Sequence variants of a nanobody against a Listeria DUF6877 protein

The target is a DUF6877 domain-containing protein from Listeria.

Target sequence: MSQPDYLAELEAISDKVPLVVLADVNNRINDWILSGGKATDNYVKQKVDYAKMWAEKGAKDSEQI

Starting nanobody, numbered sequentially along the chain: QLQLVESGGGLVQAGGSMRLSCAASGSIRLQIMGWHRQAPGKQRELVAAIIGGKTQYDDSVKGRFTISRDNTKNTVYLQMNSLKVEDTAVYYCARATDFMSAEAFYWGQGTQVTVSS

In silico complex, binder last:
């Protein structure tokens, strides 16, 4: 099985994430990477999962309308 | 799968300039992108990387090479100036797993750069 590509997952849902959340998540991930972290680290997964939560919240709100 | 296709390589005299392009089949907006090179008989080495607005270069190319990207065209560039014979290599575009290593999720097929004296 190939390595997880959390940044690809983030890009796939990025149009459904509020811009302020996406900017915060992206900044935190970039800081991690620039400090020597890897895109496959659990820290990155946690930030992408947080963004996914917001993407799902937006979808549920739309369905309630 | 993301596909990466390099172009722009060829033969150039020492002191010359060349610009490489890497077309991606998908968005590169939030991704770590890089250029690597492999000379005959050597290991592949990182040349330059870009994430967000930040760039990093191998010491051997600082001041001569510039990595950039155009998110609207899903394309990464490597501008190479003041080329030296030792820059001769196959240059690979990569979607990297980190900013400073030879590890990547995806590699292009490579484009040959040959610098003659």
């Amino acid at each position: 099985m190939s390595q997880p590509d959390y940044l690809a997952e983030l890009e796939a849902i990025s149009d459904k994430v509020p811009l302020v959340v996406l900017a915060d998540v992206n900044n935190r991930i970039n800081d991690w990477i620039l400090s020597g972290g890897k895109a496959t680290d659990n820290y990155v997964k946690q930030k992408v999962d947080y963004a996914k939560m917001w993407a799902e919240k937006g979808a549920k709100d739309s369905e309630q309308i | 799968q993301l596909q990466l296709v390099e172009s722009g390589g060829g033969l150039v005299q020492a002191g010359g300039s060349m610009r490489l392009s890497c077309a991606a089949s998908g968005s590169i907006r939030l991704q770590i992108m890089g250029w690597h090179r492999q000379a005959p008989g050597k290991q592949r080495e990182l040349v330059a990387a870009i994430i967000g607005g930040k760039t990093q270069y191998d010491d051997s190319v600082k001041g001569r090479f510039t990595i950039s990207r155009d998110n609207t065209k899903n394309t990464v560039y490597l501008q190479m100036n003041s080329l030296k014979v030792e820059d001769t290599a196959v240059y690979y575009c990569a979607r990297a797993t980190d900013f400073m290593s030879a590890e990547a999720f995806y590699w292009g097929q490579g484009t040959q750069v040959t610098v003659s004296s």

Nothing here has been assayed; all structures and effects on binding are a model's predictions.

The first mutant carries R29->S in CDR1, and the modelled interface improves. The arginine forms a salt bridge with target E11 and a hydrogen bond to target S14. Serine gives these up and hydrogen bonds to E11 twice, once through the backbone. A short side chain may let the loop settle closer to this helix. The change is carried forward.

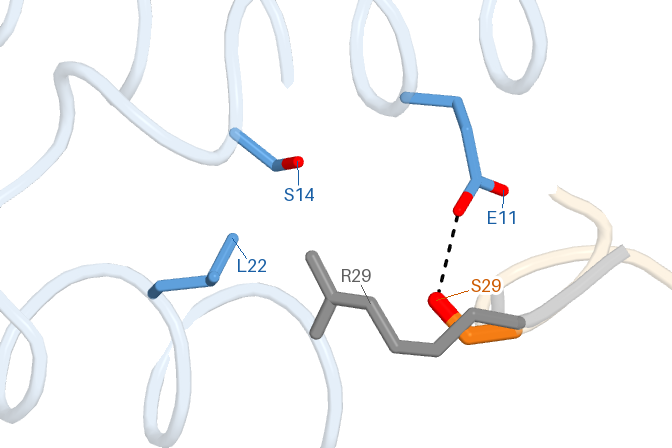
R29->S near target E11 and S14, with the old side chain in gray, the new one in orange and target residues in blue. Here and below, any dashes link polar atoms that lie close in one sampled model; a bond that most other predictions lack is treated as absent in the text.

Combining L30->I in CDR1 with E103->R in CDR3 is strongly disfavored by the calculation. Binder L30 rests against target L10 and E11, and binder E103 pairs with target K38, whereas the mutant cannot be placed reliably. Isoleucine branches closer to the backbone and arginine could repel K38, but the two effects cannot be separated.

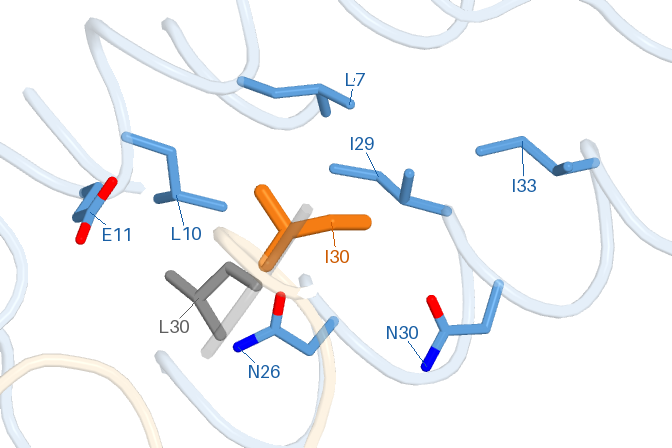
L30->I among target L10, E11 and N26.

The mutant with I51->L in CDR2 and T97->H in CDR3 underperforms badly in silico. Binder I51 lies across target N30, I33 and L34, while binder T97 shares a backbone hydrogen bond with target A39. No dependable binding mode remains. Either the reshaped aliphatic side chain or the bulkier histidine could be responsible.

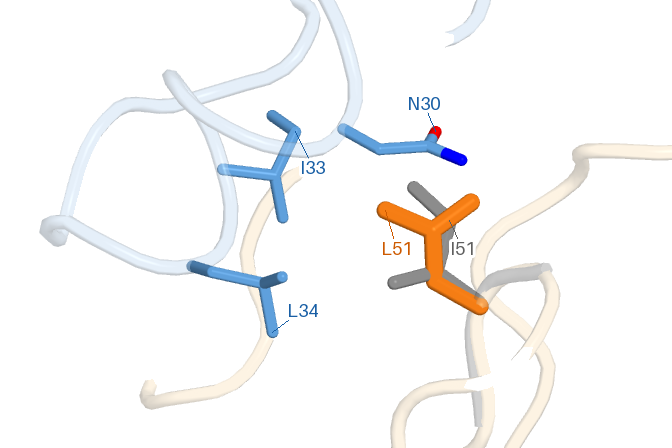
I51->L overlaid on the earlier pose, with target N30, I33 and L34.

D98->S in CDR3 is predicted to be highly deleterious. In the best design so far, the aspartate lies against target K38; with serine, the nanobody's position becomes uncertain. The shorter, neutral side chain probably lacks the attraction that holds this loop near the lysine.

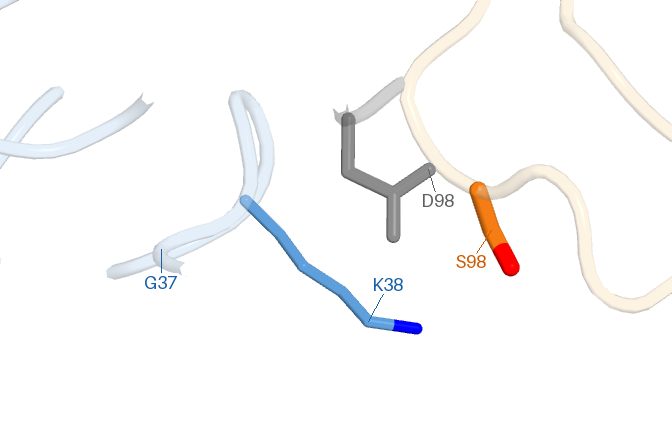
D98->S overlaid on the earlier pose, with target G37 and K38.

With L30->Q in CDR1, the nanobody is much less likely to bind, by the model. Leucine contacts target L10 and E11 and makes a backbone hydrogen bond to E11. Glutamine yields no credible complex, perhaps because a polar amide is costly to bury against L10.

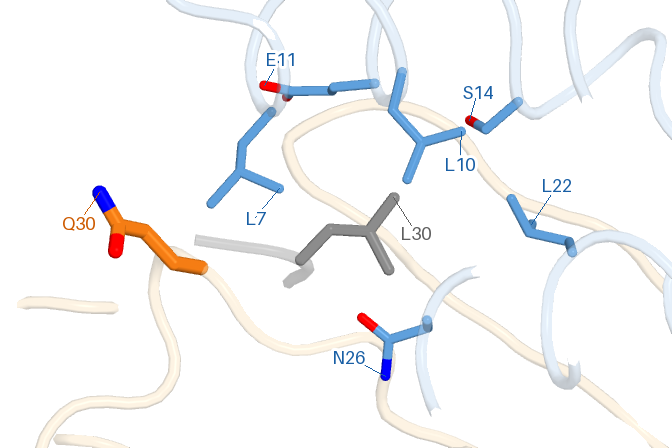
L30->Q beside target L7, L10 and E11.

When S27->D is introduced in CDR1, the modelled interface deteriorates. Serine touches target E11 and hydrogen bonds to it. Aspartate still touches E11 but replaces that bond with a close approach of two negative charges, which presumably repel.

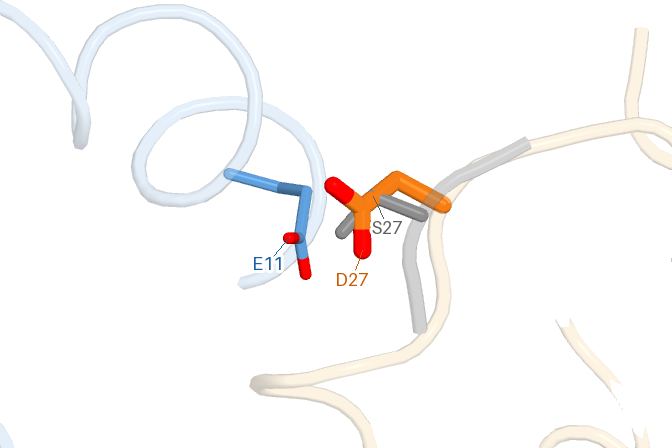
S27->D next to target E11.

The calculation strongly disfavors F105->L in CDR3. The phenylalanine spans target Q3, P4, D5, A39 and T40, bridging two loop segments, and the mutant has no well-defined placement. Leucine is also hydrophobic, so the size and flat face of the ring appear to matter.

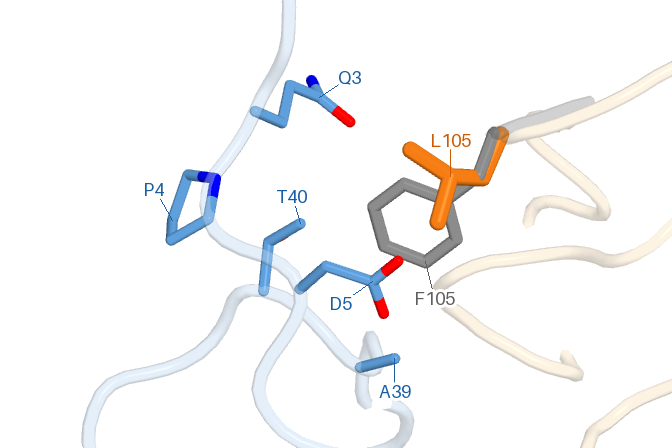
F105->L overlaid on the earlier pose, with target Q3, P4, D5, A39 and T40.

T97->P in CDR3 underperforms by a wide margin in silico. The threonine is joined to target A39 by a hydrogen bond between backbones, and the proline mutant does not dock convincingly. Proline lacks an amide hydrogen and restricts the main chain, either of which could disrupt that pairing.

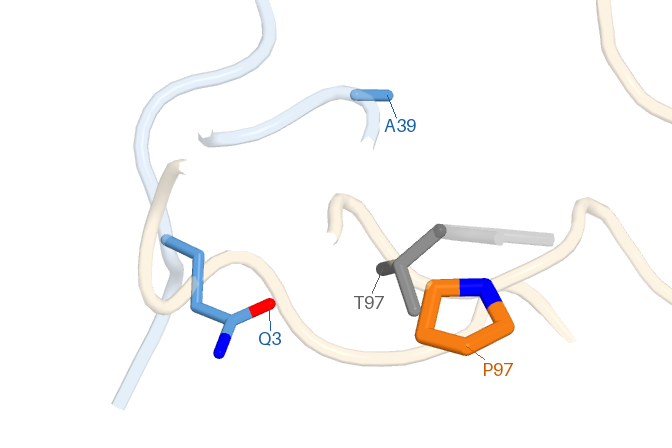
T97->P overlaid on the earlier pose, with target Q3 and A39.

At the same position, T97->V is predicted to be about neutral. Valine keeps the backbone bond to target A39 and adds contact with target K38, while binder F105 loses touch with target P4. Valine resembles threonine in shape, so the hydroxyl seems dispensable. The best design so far retains T97.

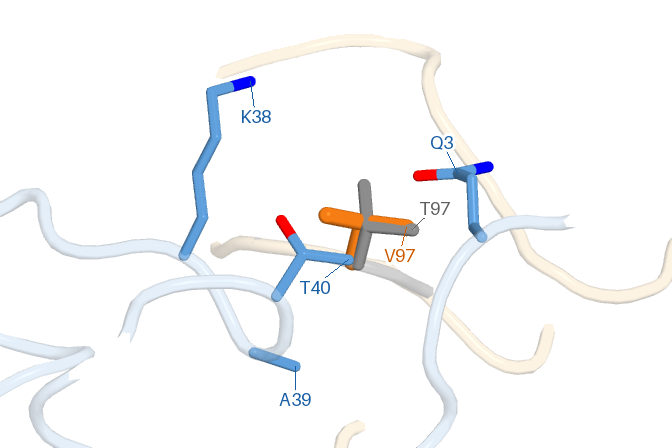
T97->V beside target K38, A39 and T40.

On making L30->F in CDR1, the modelled interface deteriorates sharply. The leucine's fit against target L10 and E11 gives way to an unresolved arrangement. Hydrophobicity alone appears insufficient here, and the ring may be too large for the space.

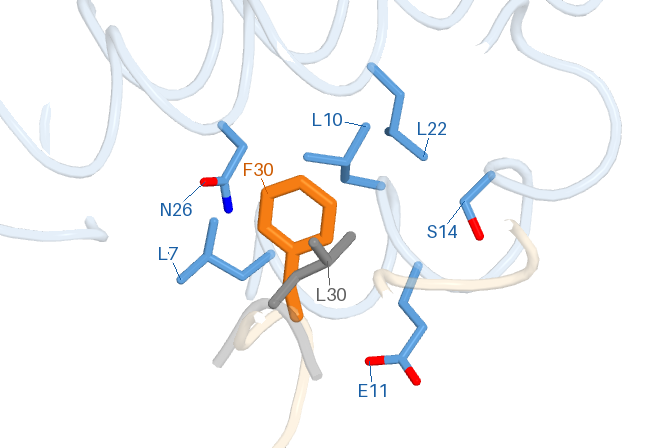
L30->F among target L10, E11, L22 and N26.

K54->M in CDR2 leaves the nanobody far less likely to bind, by the model. The lysine leans on target L34, and no trustworthy pose is found with methionine. Methionine could in principle make a similar contact, so the contacts do not explain this result.

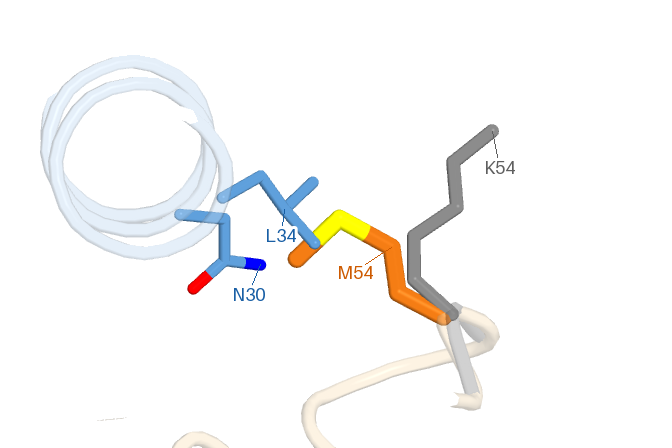
K54->M overlaid on the earlier pose, with target N30 and L34.

The mutant combining S27->R and Q31->Y, both in CDR1, outperforms the best design so far in silico. At position 27, arginine stays against target E11 and trades the serine's hydrogen bond for salt bridges with target E11 and D15, one helical turn apart. At position 31, tyrosine gives up the glutamine's hydrogen bonds to E11 and the target L7 backbone, but extends its packing from L7 to target A8 and E11. Binder S29 and L30 lose their hydrogen bonds to E11, and L30 gains contact with target N26. Charge pairing and broader packing plausibly outweigh the lost bonds, although neither change can be credited alone. Both are carried forward alongside S29.

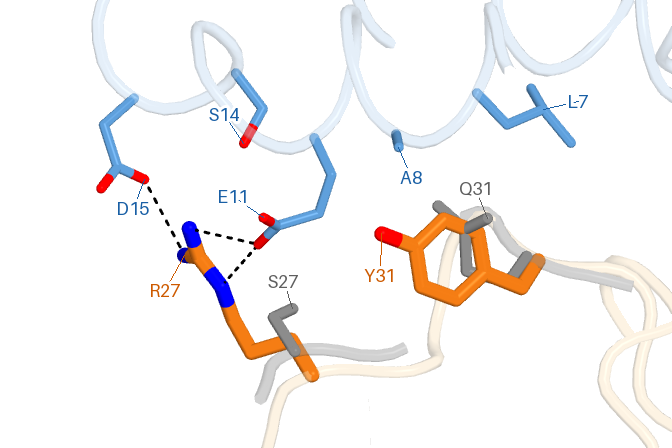
S27->R and Q31->Y with target L7, A8, E11 and D15.

Together, Y31->P in CDR1 and K54->V in CDR2 are predicted to be severely deleterious. They remove the ring that covers target L7, A8 and E11 and the long chain that reaches target L34, and the model settles on no clear complex. Proline may distort CDR1 and valine may be too short, but their shares in the outcome are unknown.

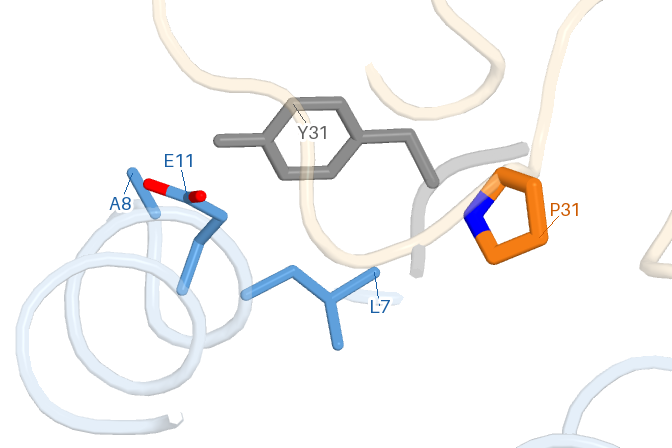
Y31->P overlaid on the earlier pose, with target L7, A8 and E11.

T97->P, now in the design carrying R27 and Y31, is again heavily disfavored by the calculation. Threonine still makes its backbone bond to target A39, and proline again leaves the placement in doubt. The remodelled CDR1 apparently cannot compensate for disturbing this part of CDR3.

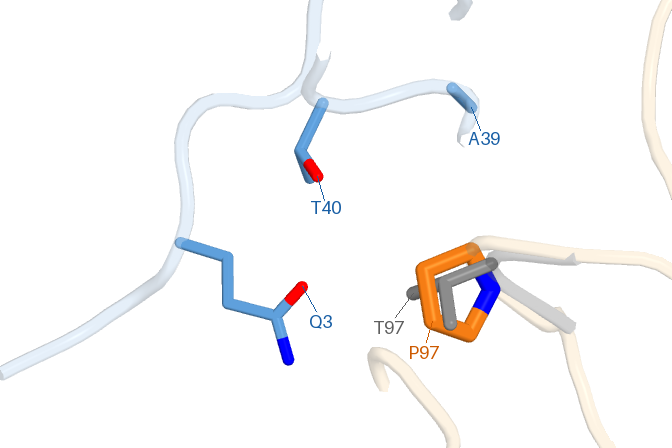
T97->P near target Q3, A39 and T40.

F99->A in CDR3 is predicted to be beneficial. Phenylalanine sits against target I33 and L34, whereas alanine only grazes I33. The reduced contact does not account for the gain, although removing the ring might relieve crowding in the loop. The change is kept.

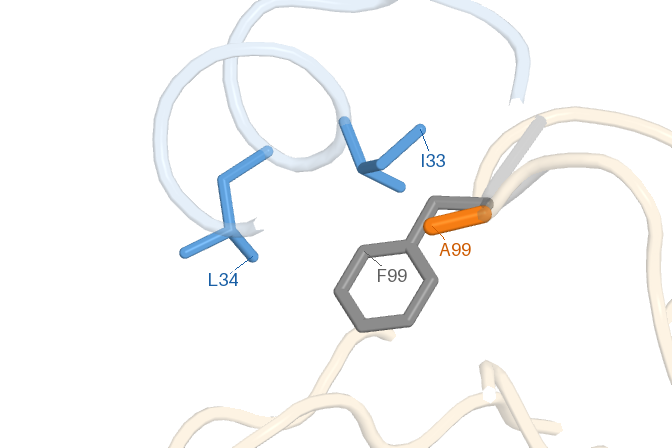
F99->A beside target I33 and L34.

L30->Q, made in the design that now includes A99, greatly underperforms in silico. Here the leucine touches target L10, E11 and N26, and glutamine once more gives no reliable binding geometry. The same result in two backgrounds supports a need for nonpolar packing at this position.

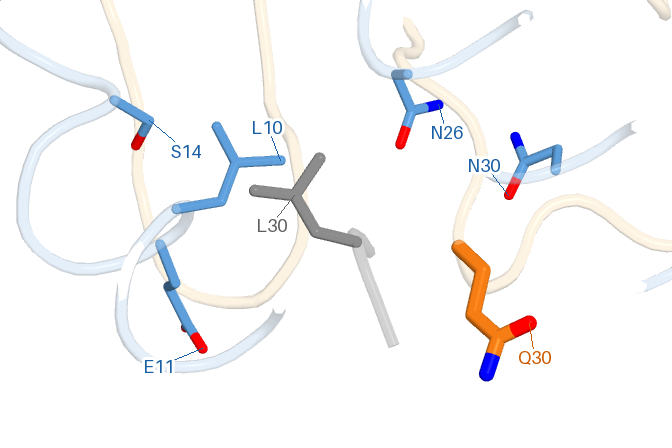
L30->Q with target L10, E11 and N26.

With R95->N in CDR3, the modelled interface deteriorates severely. Arginine forms a salt bridge with target D5, and the mutant cannot be positioned with confidence. Asparagine is neutral and much shorter, so loss of this charge pair is the likely cause.

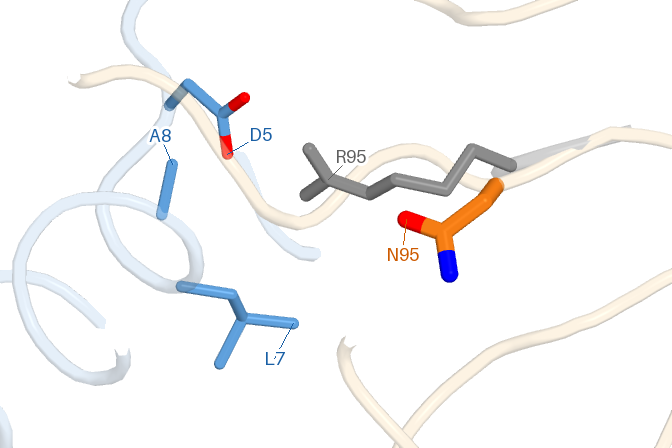
R95->N overlaid on the earlier pose, with target D5, L7 and A8.

The best design overall carries S27->R, R29->S, Q31->Y and F99->A. Its interface is predicted with confidence, and by the model it is far more likely to bind than the starting nanobody.

Final sequence: QLQLVESGGGLVQAGGSMRLSCAASGRISLYIMGWHRQAPGKQRELVAAIIGGKTQYDDSVKGRFTISRDNTKNTVYLQMNSLKVEDTAVYYCARATDAMSAEAFYWGQGTQVTVSS

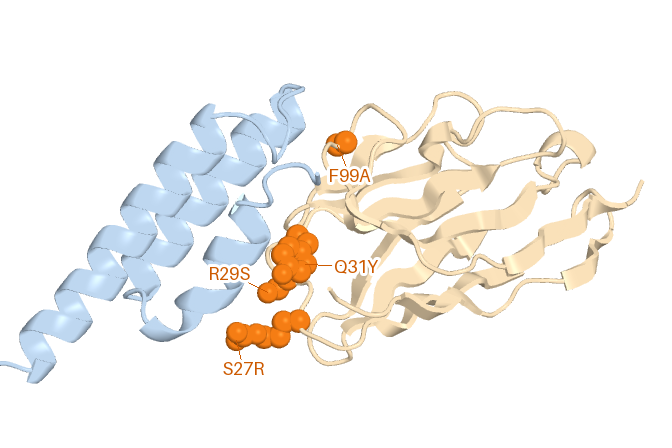
The whole final complex, with the target in pale blue, the binder in pale orange and side chains that differ from the start as orange spheres.

Against this target, the predictions favor a CDR1 that complements the helix running from target L7 to D15. Binder R27, paired with target E11 and D15, and binder Y31, spread over target L7, A8 and E11, are favored as a combination. Serine is preferred to arginine at binder position 29, and leucine to either glutamine or phenylalanine at position 30. On the helix bearing target N30, I33 and L34, binder I32, I51 and K54 supply the packing, while alanine is preferred to phenylalanine at binder position 99.

Along the target's loops, the predictions favor matched charges, with binder R95 at target D5 and binder D98 at target K38. They also favor an aromatic ring at binder position 105 and a residue at position 97, threonine or valine, that preserves the backbone bond to target A39. The changes to avoid in the binder, by the model, are a negative charge at 27, a polar or bulkier side chain at 30, methionine at 54, proline at 97, loss of charge at 95 or 98, and a smaller aliphatic residue at 105.